A surface that mixes oily side chains with acidic and polar ones poses an awkward chemical problem: a partner must shield the nonpolar groups from water without leaving the others buried and unpaired. The site considered here is such a surface, formed by strands, loops and a helix of a HicB family antitoxin from a type II toxin-antitoxin system of Actinomycetota.

The target sequence is MQHILITPSLFNGGVTEQSEKTIELTAVLWADPEGGFCALNPETGSASQGATEAEALANLAQATELYLEEFPLPSGQRPVVTTFRIADVA

The starting design, an 88-residue minibinder, is MEKQKYRVFIFFKFKDGKPSGVVFDIETEEEDIEKVKEKIKEEVEKNAKSEDFKSEFLKKKEKREHIQRIFKKFGELEIVDVKLYKIN

A model of the two together, with the target as the first chain:
């Protein structure tokens, strides 16, 4: 009874659903030894922090979006992410 | 005489309080990590707006230009943290 949707949605079919264009960018995240998480976007060199992985990722998206509003994507292609093995060094 | 390689993260916020950050790699003979952090912070704050940005740590021109464009376009940044991770 107390959920309020304040907008006059009675009259608007199909308002503002126009943005489906997204670009997919790479995120590398890790736990910071001092607590929390850090994130990196290798395509732009943008970085972020957050108390959780989700927060760090959201902040990375914001930092990367701000960068891309002013500068072009340097390579135009997303890096390939993979793994490889080495001998145990620990 | 031996150079150490670090991946450097600079975390800052824009004038409107939004957080952001950049990453780059450096080589340095300096072994005192806290001294490296302070020097990087000083070089970036002092020189990033200069047309002739010079840095003991940022040897690659492309990285200096990247940072310069950020500072030139956004103006006021506050560096809130610098983290170094040894990479070799």
């Amino acid at each position: 009874m107390q959920h309020i949707l304040i907008t006059p949605s009675l009259f608007n079919g199909g308002v503002t659903e126009q943005s489906e264009k997204t670009i997919e960018l790479t995120a590398v995240l890790w736990a910071d030894p001092e607590g929390g998480f850090c994130a990196l976007n290798p395509e732009t060199g943008s970085a972020s922090q957050g108390a959780t992985e989700a927060e760090a990722l959201a902040n990375l998206a914001q930092a990367t979006e701000l960068y891309l509003e002013e500068f072009p994507l340097p390579s135009g292609q997303r890096p390939v992410v993979t793994t490889f093995r080495i001998a145990d060094v620990a | 005489m031996e150079k150490q390689k670090y991946r450097v993260f600079i975390f800052f916020k824009f004038k409107d309080g939004k957080p952001s950050g950049v990453v780059f790699d450096i080589e340095t003979e300096e072994e005192d990590i806290e001294k490296v952090k302070e020097k990087i912070k000083e070089e970036v704050e002092k020189n990033a707006k200069s047309e002739d940005f010079k840095s003991e740590f940022l040897k690659k021109k492309e990285k200096r230009e990247h940072i310069q464009r950020i500072f030139k376009k956004f103006g006021e940044l506050e560096i809130v943290d610098v983290k170094l991770y040894k990479i070799n």

Nothing here is measured in a laboratory: all structures and outcomes are computed. Each design is made from the best so far, called the baseline, and compared with it. The first baseline is the starting design, which has no reliably predicted position on the target.

Design 1 swaps Lys18 to Gln, Ser20 to Val and Gly21 to Arg in the binder's second strand, where no contacts can yet be assigned. The variant looks like a worse binder in the prediction and is dropped. It too lacks a dependable placement, so contacts offer no explanation.

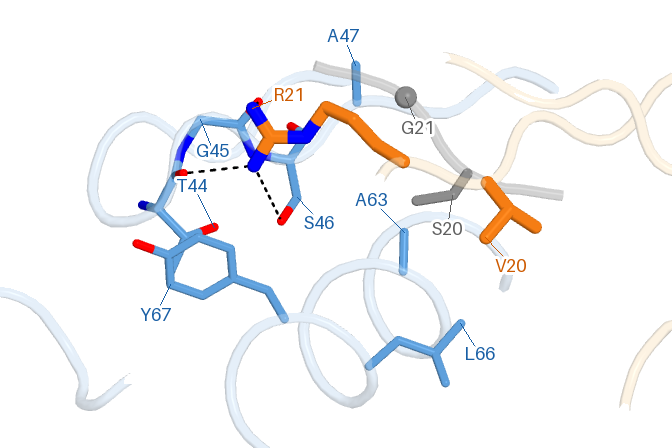
Gly21 to Arg and Ser20 to Val, with old side chains in gray, new ones in orange and target residues, including Gly45, Ala47 and Leu66, in blue. Dashes in these pictures mark polar contacts in a single prediction; the text goes by what most predictions agree on, which may be fewer bonds.

Design 2 swaps Val22 to Phe in the same strand and His66 to Phe in the second helix, neither with known contacts. It is predicted to bind far more tightly and becomes the baseline. A well-defined complex appears, with binder Phe66 against target Tyr67 and Phe71, and Phe22 brushing target Gly45, Ser46 and Ala47. A nonpolar ring plausibly suits that aromatic pair better than histidine, though the two swaps share the credit.

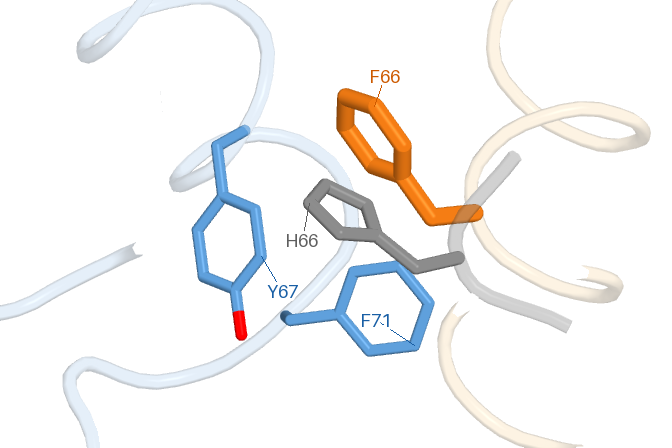
His66 to Phe beside target Tyr67 and Phe71, with the old binder laid onto the new pose.

Design 3 swaps the lightly engaged Phe22 to Gln, and Tyr85, a third-strand residue hydrogen-bonded to target Trp30, to Phe. The modelled association is weaker, and the baseline stands. The binder no longer docks convincingly; removing either the ring at 22 or the hydroxyl at 85 could be responsible.

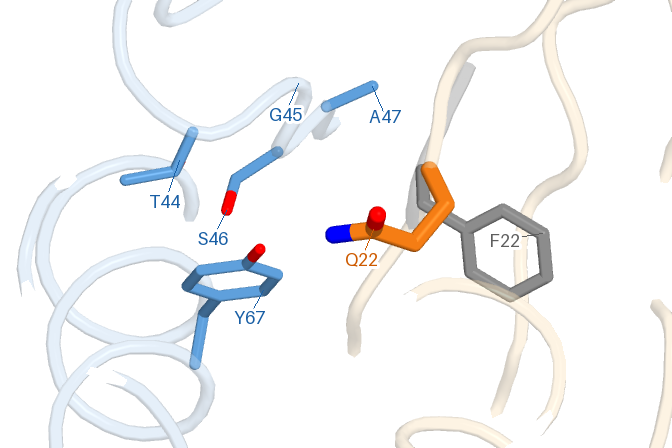
Phe22 to Gln near target Gly45, Ser46, Ala47 and Tyr67.

Design 4 swaps Ser20, which grazes target Ala47, Ala63 and Leu66, to Pro, and Tyr85, the partner of Trp30, to Ser. Predicted binding suffers greatly, and both swaps are discarded. The placement is again uncertain. Proline may disrupt the strand, while serine is probably too short to reach Trp30.

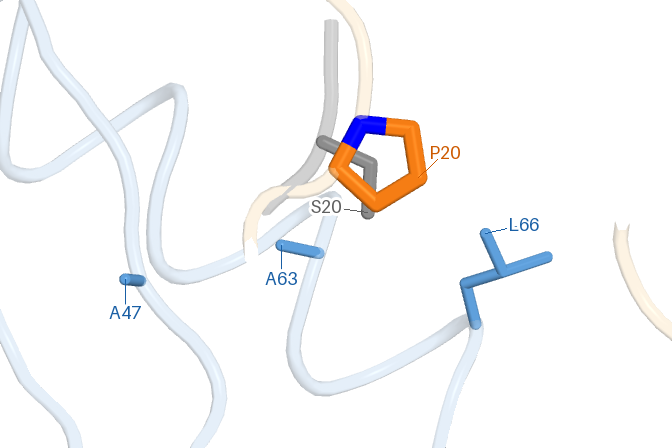
Ser20 to Pro near target Ala47, Ala63 and Leu66.

Design 5 swaps the same Ser20 to Gly, with no other change. The result looks like a far worse binder computationally and is not kept. No reliable complex forms. Since serine's contacts are light, glycine's flexibility may be unsettling the strand.

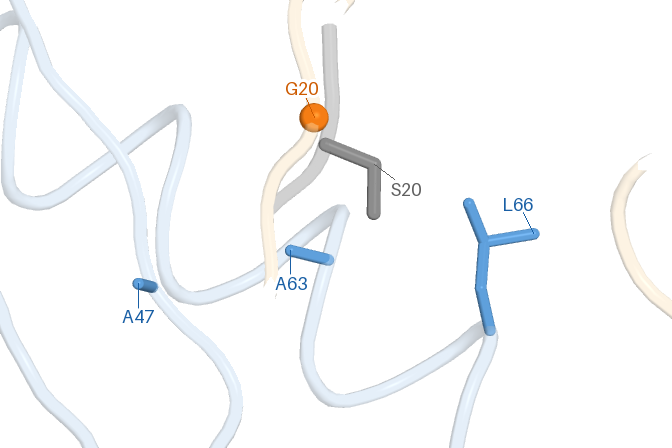
Ser20 to Gly beside target Ala47, Ala63 and Leu66.

Design 6 swaps binder Phe66, resting on target Tyr67 and Phe71, to Tyr. This variant is expected to bind more tightly and takes over as the baseline. Tyrosine keeps both aromatic neighbours and also reaches target Glu70. A ring with a polar tip seems to suit this border between oily and acidic surface.

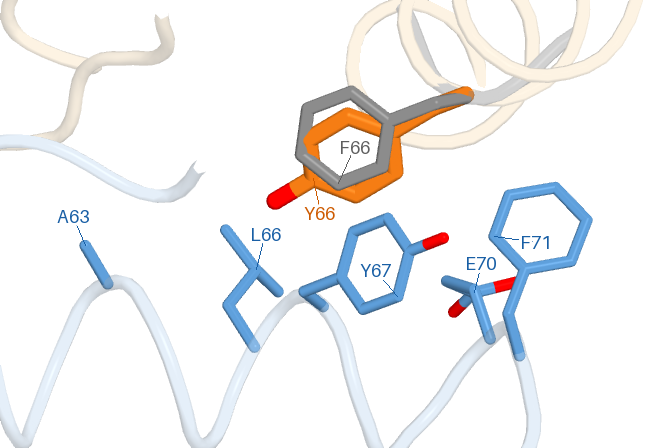
Phe66 to Tyr among target Leu66, Tyr67, Glu70 and Phe71.

Design 7 swaps binder Ile70, which presses on target Leu66 from the second helix, to Leu, and Ile79, a third-strand residue without steady target contact, to Val. The computed association is stronger, and both swaps are carried forward. Leu70 only skims Leu66 and Val79 stays clear, but binder Glu62 gains a hydrogen bond to target Tyr67 and, with binder Glu65, meets Phe71. The benefit may come from a reseated helix.

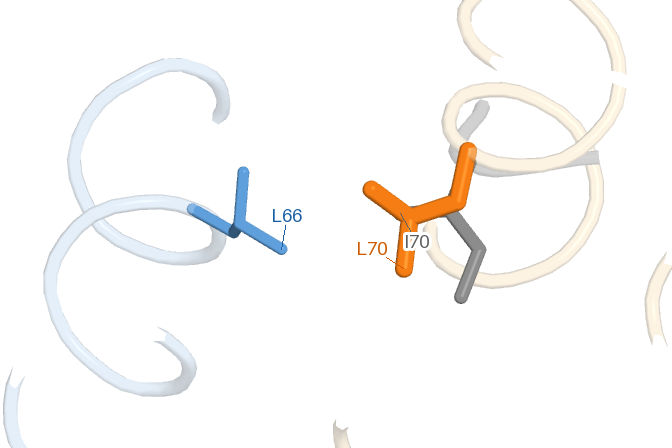
Ile70 to Leu beside target Leu66.

Design 8 swaps Phe14, a first-strand residue in slight contact with target Leu66, to Asn. Predicted binding declines, so the baseline is unchanged. Asn14 makes no lasting contact. Although binder Pro19 gains packing on target Gln62, binder Glu62 and Glu65 leave Phe71, and Tyr66 leaves Leu66. A nonpolar residue at 14 may help support the helix.

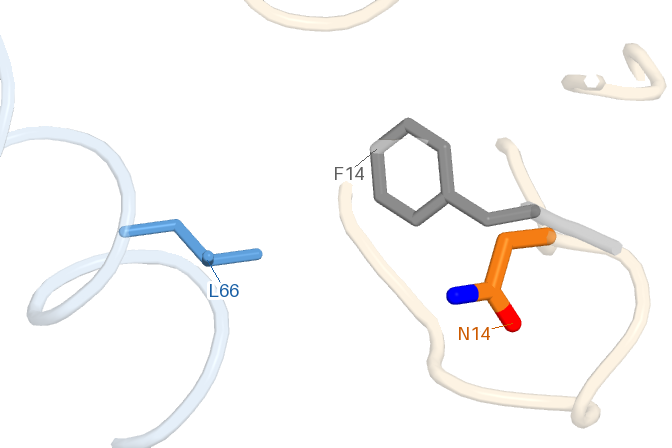
Phe14 to Asn near target Leu66.

Design 9 swaps Pro19 to His and Asp81 to Leu. The proline lies against target Asn59, its backbone hydrogen-bonded to Gln62; the third-strand aspartate hydrogen-bonds to target Gln49 but sits near the like-charged Asp32. The variant looks like a much poorer binder in the model and is set aside. His19 retains proline's contacts, whereas Leu81 loses the Gln49 bond, and packing loosens at binder Glu65, Tyr66 and Lys83. The polar bond may matter more than relief of the repulsion, though neither swap is isolated.

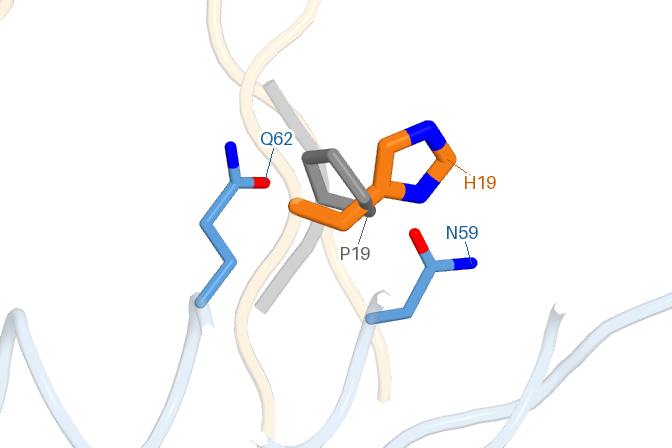
Pro19 to His beside target Asn59 and Gln62.

Design 10 swaps Tyr66 to Arg, Lys73 to Glu and Tyr85 to Arg. In the baseline, Tyr66 covers target Leu66, Tyr67, Glu70 and Phe71 and hydrogen-bonds to the Tyr67 backbone; Lys73, in the same helix, forms salt bridges with target Glu69 and Glu70; Tyr85 bonds to Trp30. Binding is predicted to be far looser, and nothing is retained. The defined placement disappears, plausibly because aromatic rings are lost while an acid now faces acids.

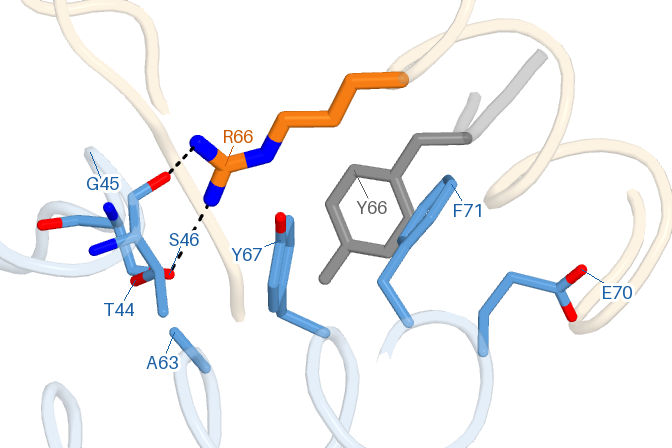
Tyr66 to Arg near target Tyr67, Glu70 and Phe71.

Design 11 swaps Ser20, still grazing target Ala47, Ala63 and Leu66, to Gly, and Val23 to Gln. The valine rests on target Leu40 and Gly45 and pairs with Gly45 backbone to backbone. The modelled association is much weaker, and the baseline holds. Gln23 keeps only the backbone bond, Gly20 loses Leu66, and the hydrogen bonds from binder Pro19 and Glu62 vanish. Design 5 makes glycine the likelier cause.

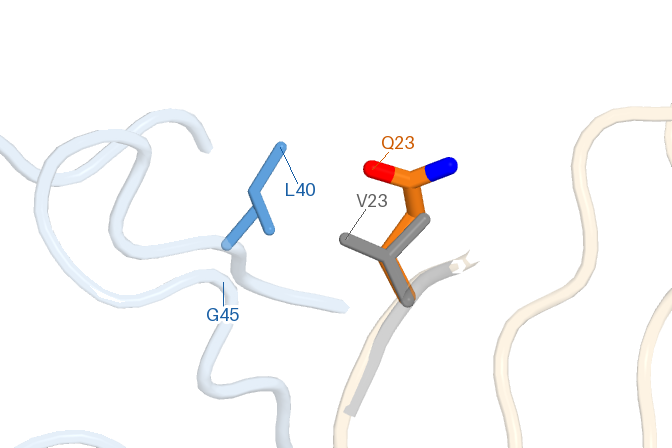
Val23 to Gln beside target Leu40 and Gly45.

Design 12 swaps Lys18, which lies on target Gln62, to His, and the same Val23 to Tyr. Computed binding deteriorates sharply, and the pair is dropped. His18 adds contact with target Leu66 and Tyr23 keeps valine's contacts, yet Pro19 loses its backbone bond and Glu65 its hold on Phe71. The rings may shift the strand, but the contacts explain the size of the loss poorly.

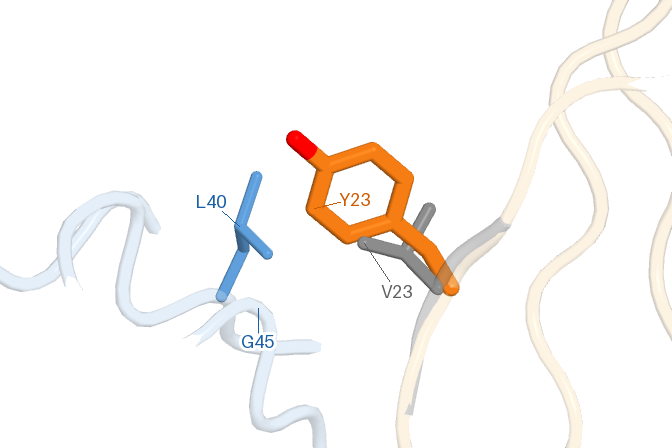
Val23 to Tyr beside target Leu40 and Gly45.

Design 13 swaps Phe14, at the edge of target Leu66, to Leu; Val23, on target Leu40 and Gly45, to Gln; and Lys46, in the first helix without steady target contact, to Ala. The prediction makes it a better binder, and it becomes the baseline. Leu14 still brushes Leu66, Gln23 keeps just the backbone bond, Ala46 stays clear, and binder Phe11 gains target Cys38. No single swap can be credited, but valine's packing appears dispensable here.

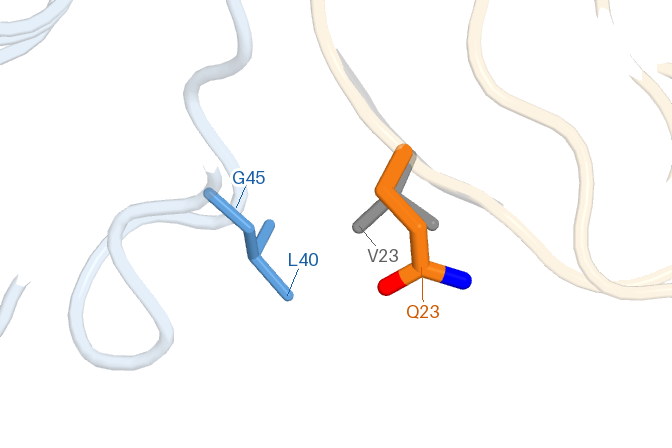
Val23 to Gln with target Leu40 and Gly45.

Design 14 swaps Glu43 to Ile in the first helix and Phe57 to Tyr in a loop, both off the interface, along with Tyr66 to Phe at the target's aromatic pair. It is expected to bind less tightly and is not adopted. Positions 43 and 57 remain out of contact, while Phe66 loses target Glu70 and the hydrogen bond to the Tyr67 backbone. Together with design 6, this points to the hydroxyl.

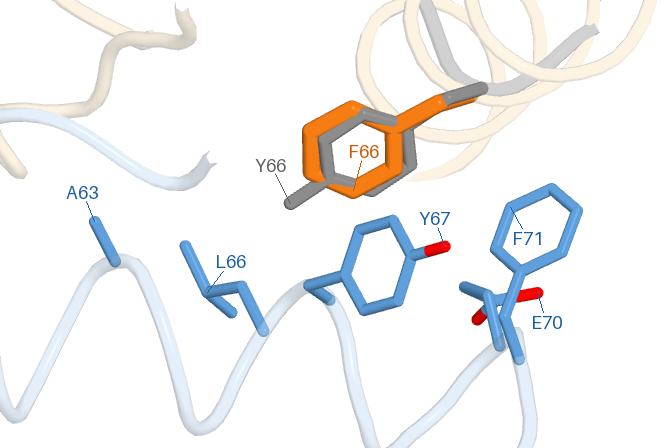
Tyr66 to Phe among target Leu66, Tyr67, Glu70 and Phe71.

Design 15 swaps Phe9, which covers target Trp30, Leu40 and Ala47 from the first strand, to Tyr; Gln23, backbone-paired with Gly45, to Ala; and Phe74, resting on target Leu66, to Pro. The predicted association is far weaker, and the baseline stays. Tyr9 and Ala23 preserve their contacts, but Pro74 loses Leu66, and Tyr66 loses both Leu66 and its hydrogen bond. Proline distorting the second helix is a plausible, unisolated cause.

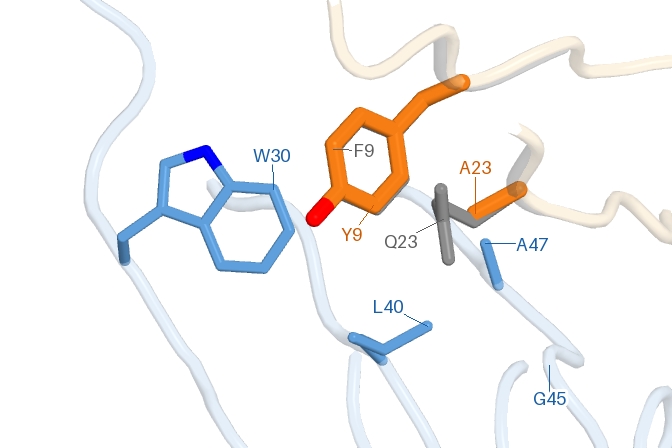
Phe9 to Tyr and Gln23 to Ala near target Trp30, Leu40, Gly45 and Ala47.

Design 16 swaps binder Lys49 to Glu in the first helix and Leu58 to Ile in a loop, neither in steady contact with the target. Modelled binding is essentially unaffected, and the baseline is retained. Both new residues remain off the interface, which probably explains the tolerance, although Phe11 lets go of Cys38 and Pro19 gains packing on Gln62.

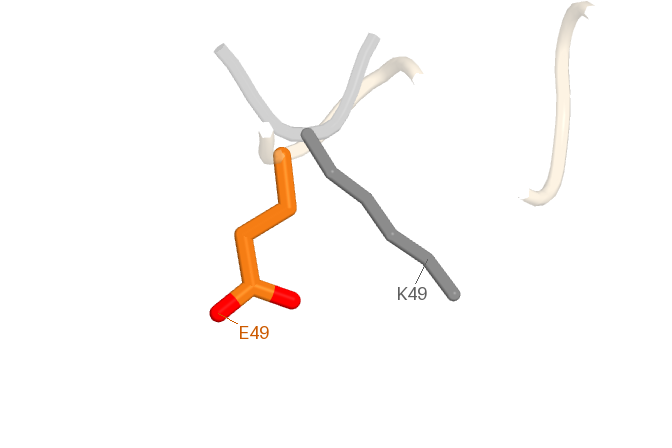
Lys49 to Glu, with no target residue close enough to be drawn.

Design 17 swaps Pro19, which touches target Asn59 and bonds to Gln62, to Ser. It looks like neither a better nor a worse binder in the prediction, so proline stays. Ser19 gives up Asn59 but keeps the backbone hydrogen bond, and Phe11 again leaves Cys38. The backbone seems to matter more here than the ring.

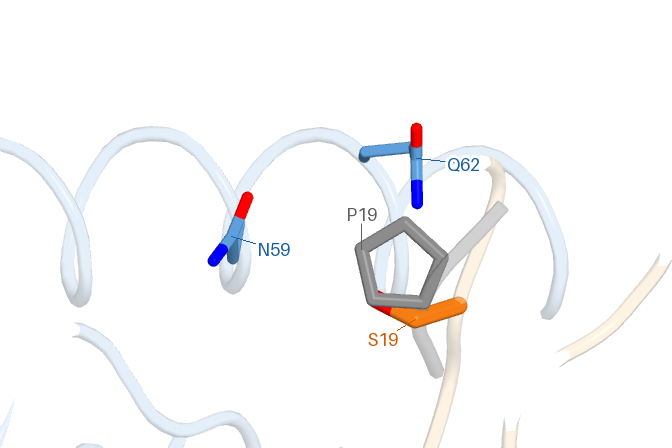
Pro19 to Ser beside target Asn59 and Gln62.

Design 18 swaps Phe11, which spans target Cys38, Ala47, Ser48 and Gln49 from the first strand, to Leu. The variant is predicted to bind much less tightly and is discarded. Leu11 misses Cys38, and binder Asp81 loses its bond to Gln49. Because designs 16 and 17 shed the Cys38 contact harmlessly, the likelier explanation is that the broad ring fills this space and steadies the neighbouring polar bond.

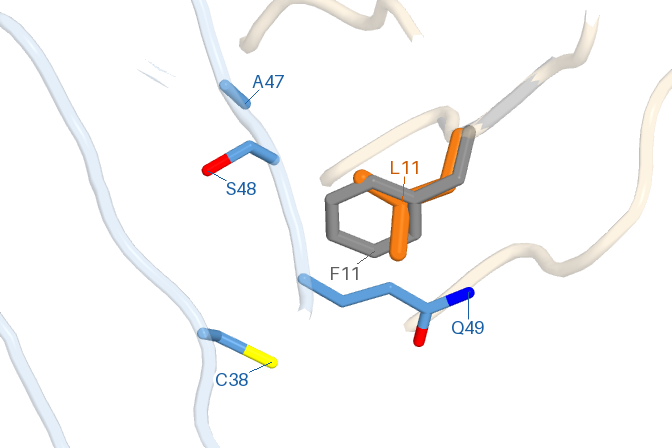
Phe11 to Leu among target Cys38, Ala47, Ser48 and Gln49.

The best design overall is design 13, with a confidently modelled interface and far better predicted binding than the start. It carries Leu14, Phe22, Gln23, Ala46, Tyr66, Leu70 and Val79.

Its sequence is MEKQKYRVFIFFKLKDGKPSGFQFDIETEEEDIEKVKEKIKEEVEANAKSEDFKSEFLKKKEKREYIQRLFKKFGELEVVDVKLYKIN

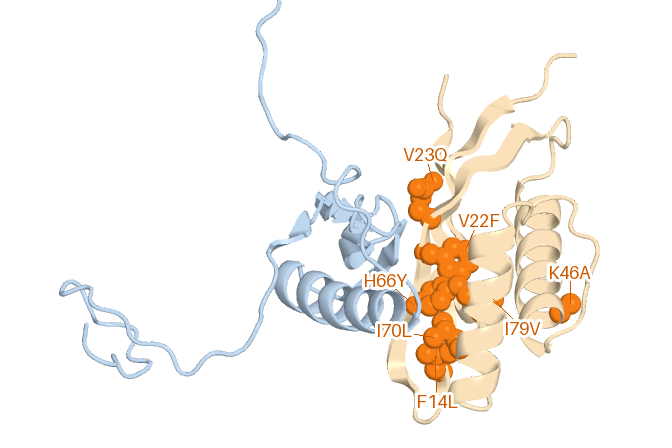
The final complex, with the target pale blue, the binder pale orange and side chains that differ from the start as orange spheres.

Against this target, the predictions favor a binder whose second strand pairs with the target's, backbone to backbone, through Gly21 with target Ala47 and Gln23 with target Gly45, while the backbone at position 19 bonds to target Gln62. Aromatic rings at binder positions 9 and 11 cover the surface around target Trp30, Leu40, Cys38 and Ala47. On the second helix, tyrosine is preferred at 66 against target Tyr67 and Phe71, with Phe74 covering target Leu66. The evidence from single swaps is clearest for Phe11, Tyr66, serine over glycine at 20 and a nonpolar residue at 14.

Around this core, the modelled interface matches charge and polarity: binder Arg69 and Lys73 face the target's helical glutamates, Lys83 pairs with target Asp32 and Glu34, and Glu62, Asp81 and Tyr85 hydrogen-bond to target Tyr67, Gln49 and Trp30, respectively. The predictions disfavor glycine at 20, leucine at 11 and asparagine at 14. Less certainly, since these changes come only in combination, they also disfavor proline at 20 or 74, an acid at 73, and removal of the polar groups at 81 and 85.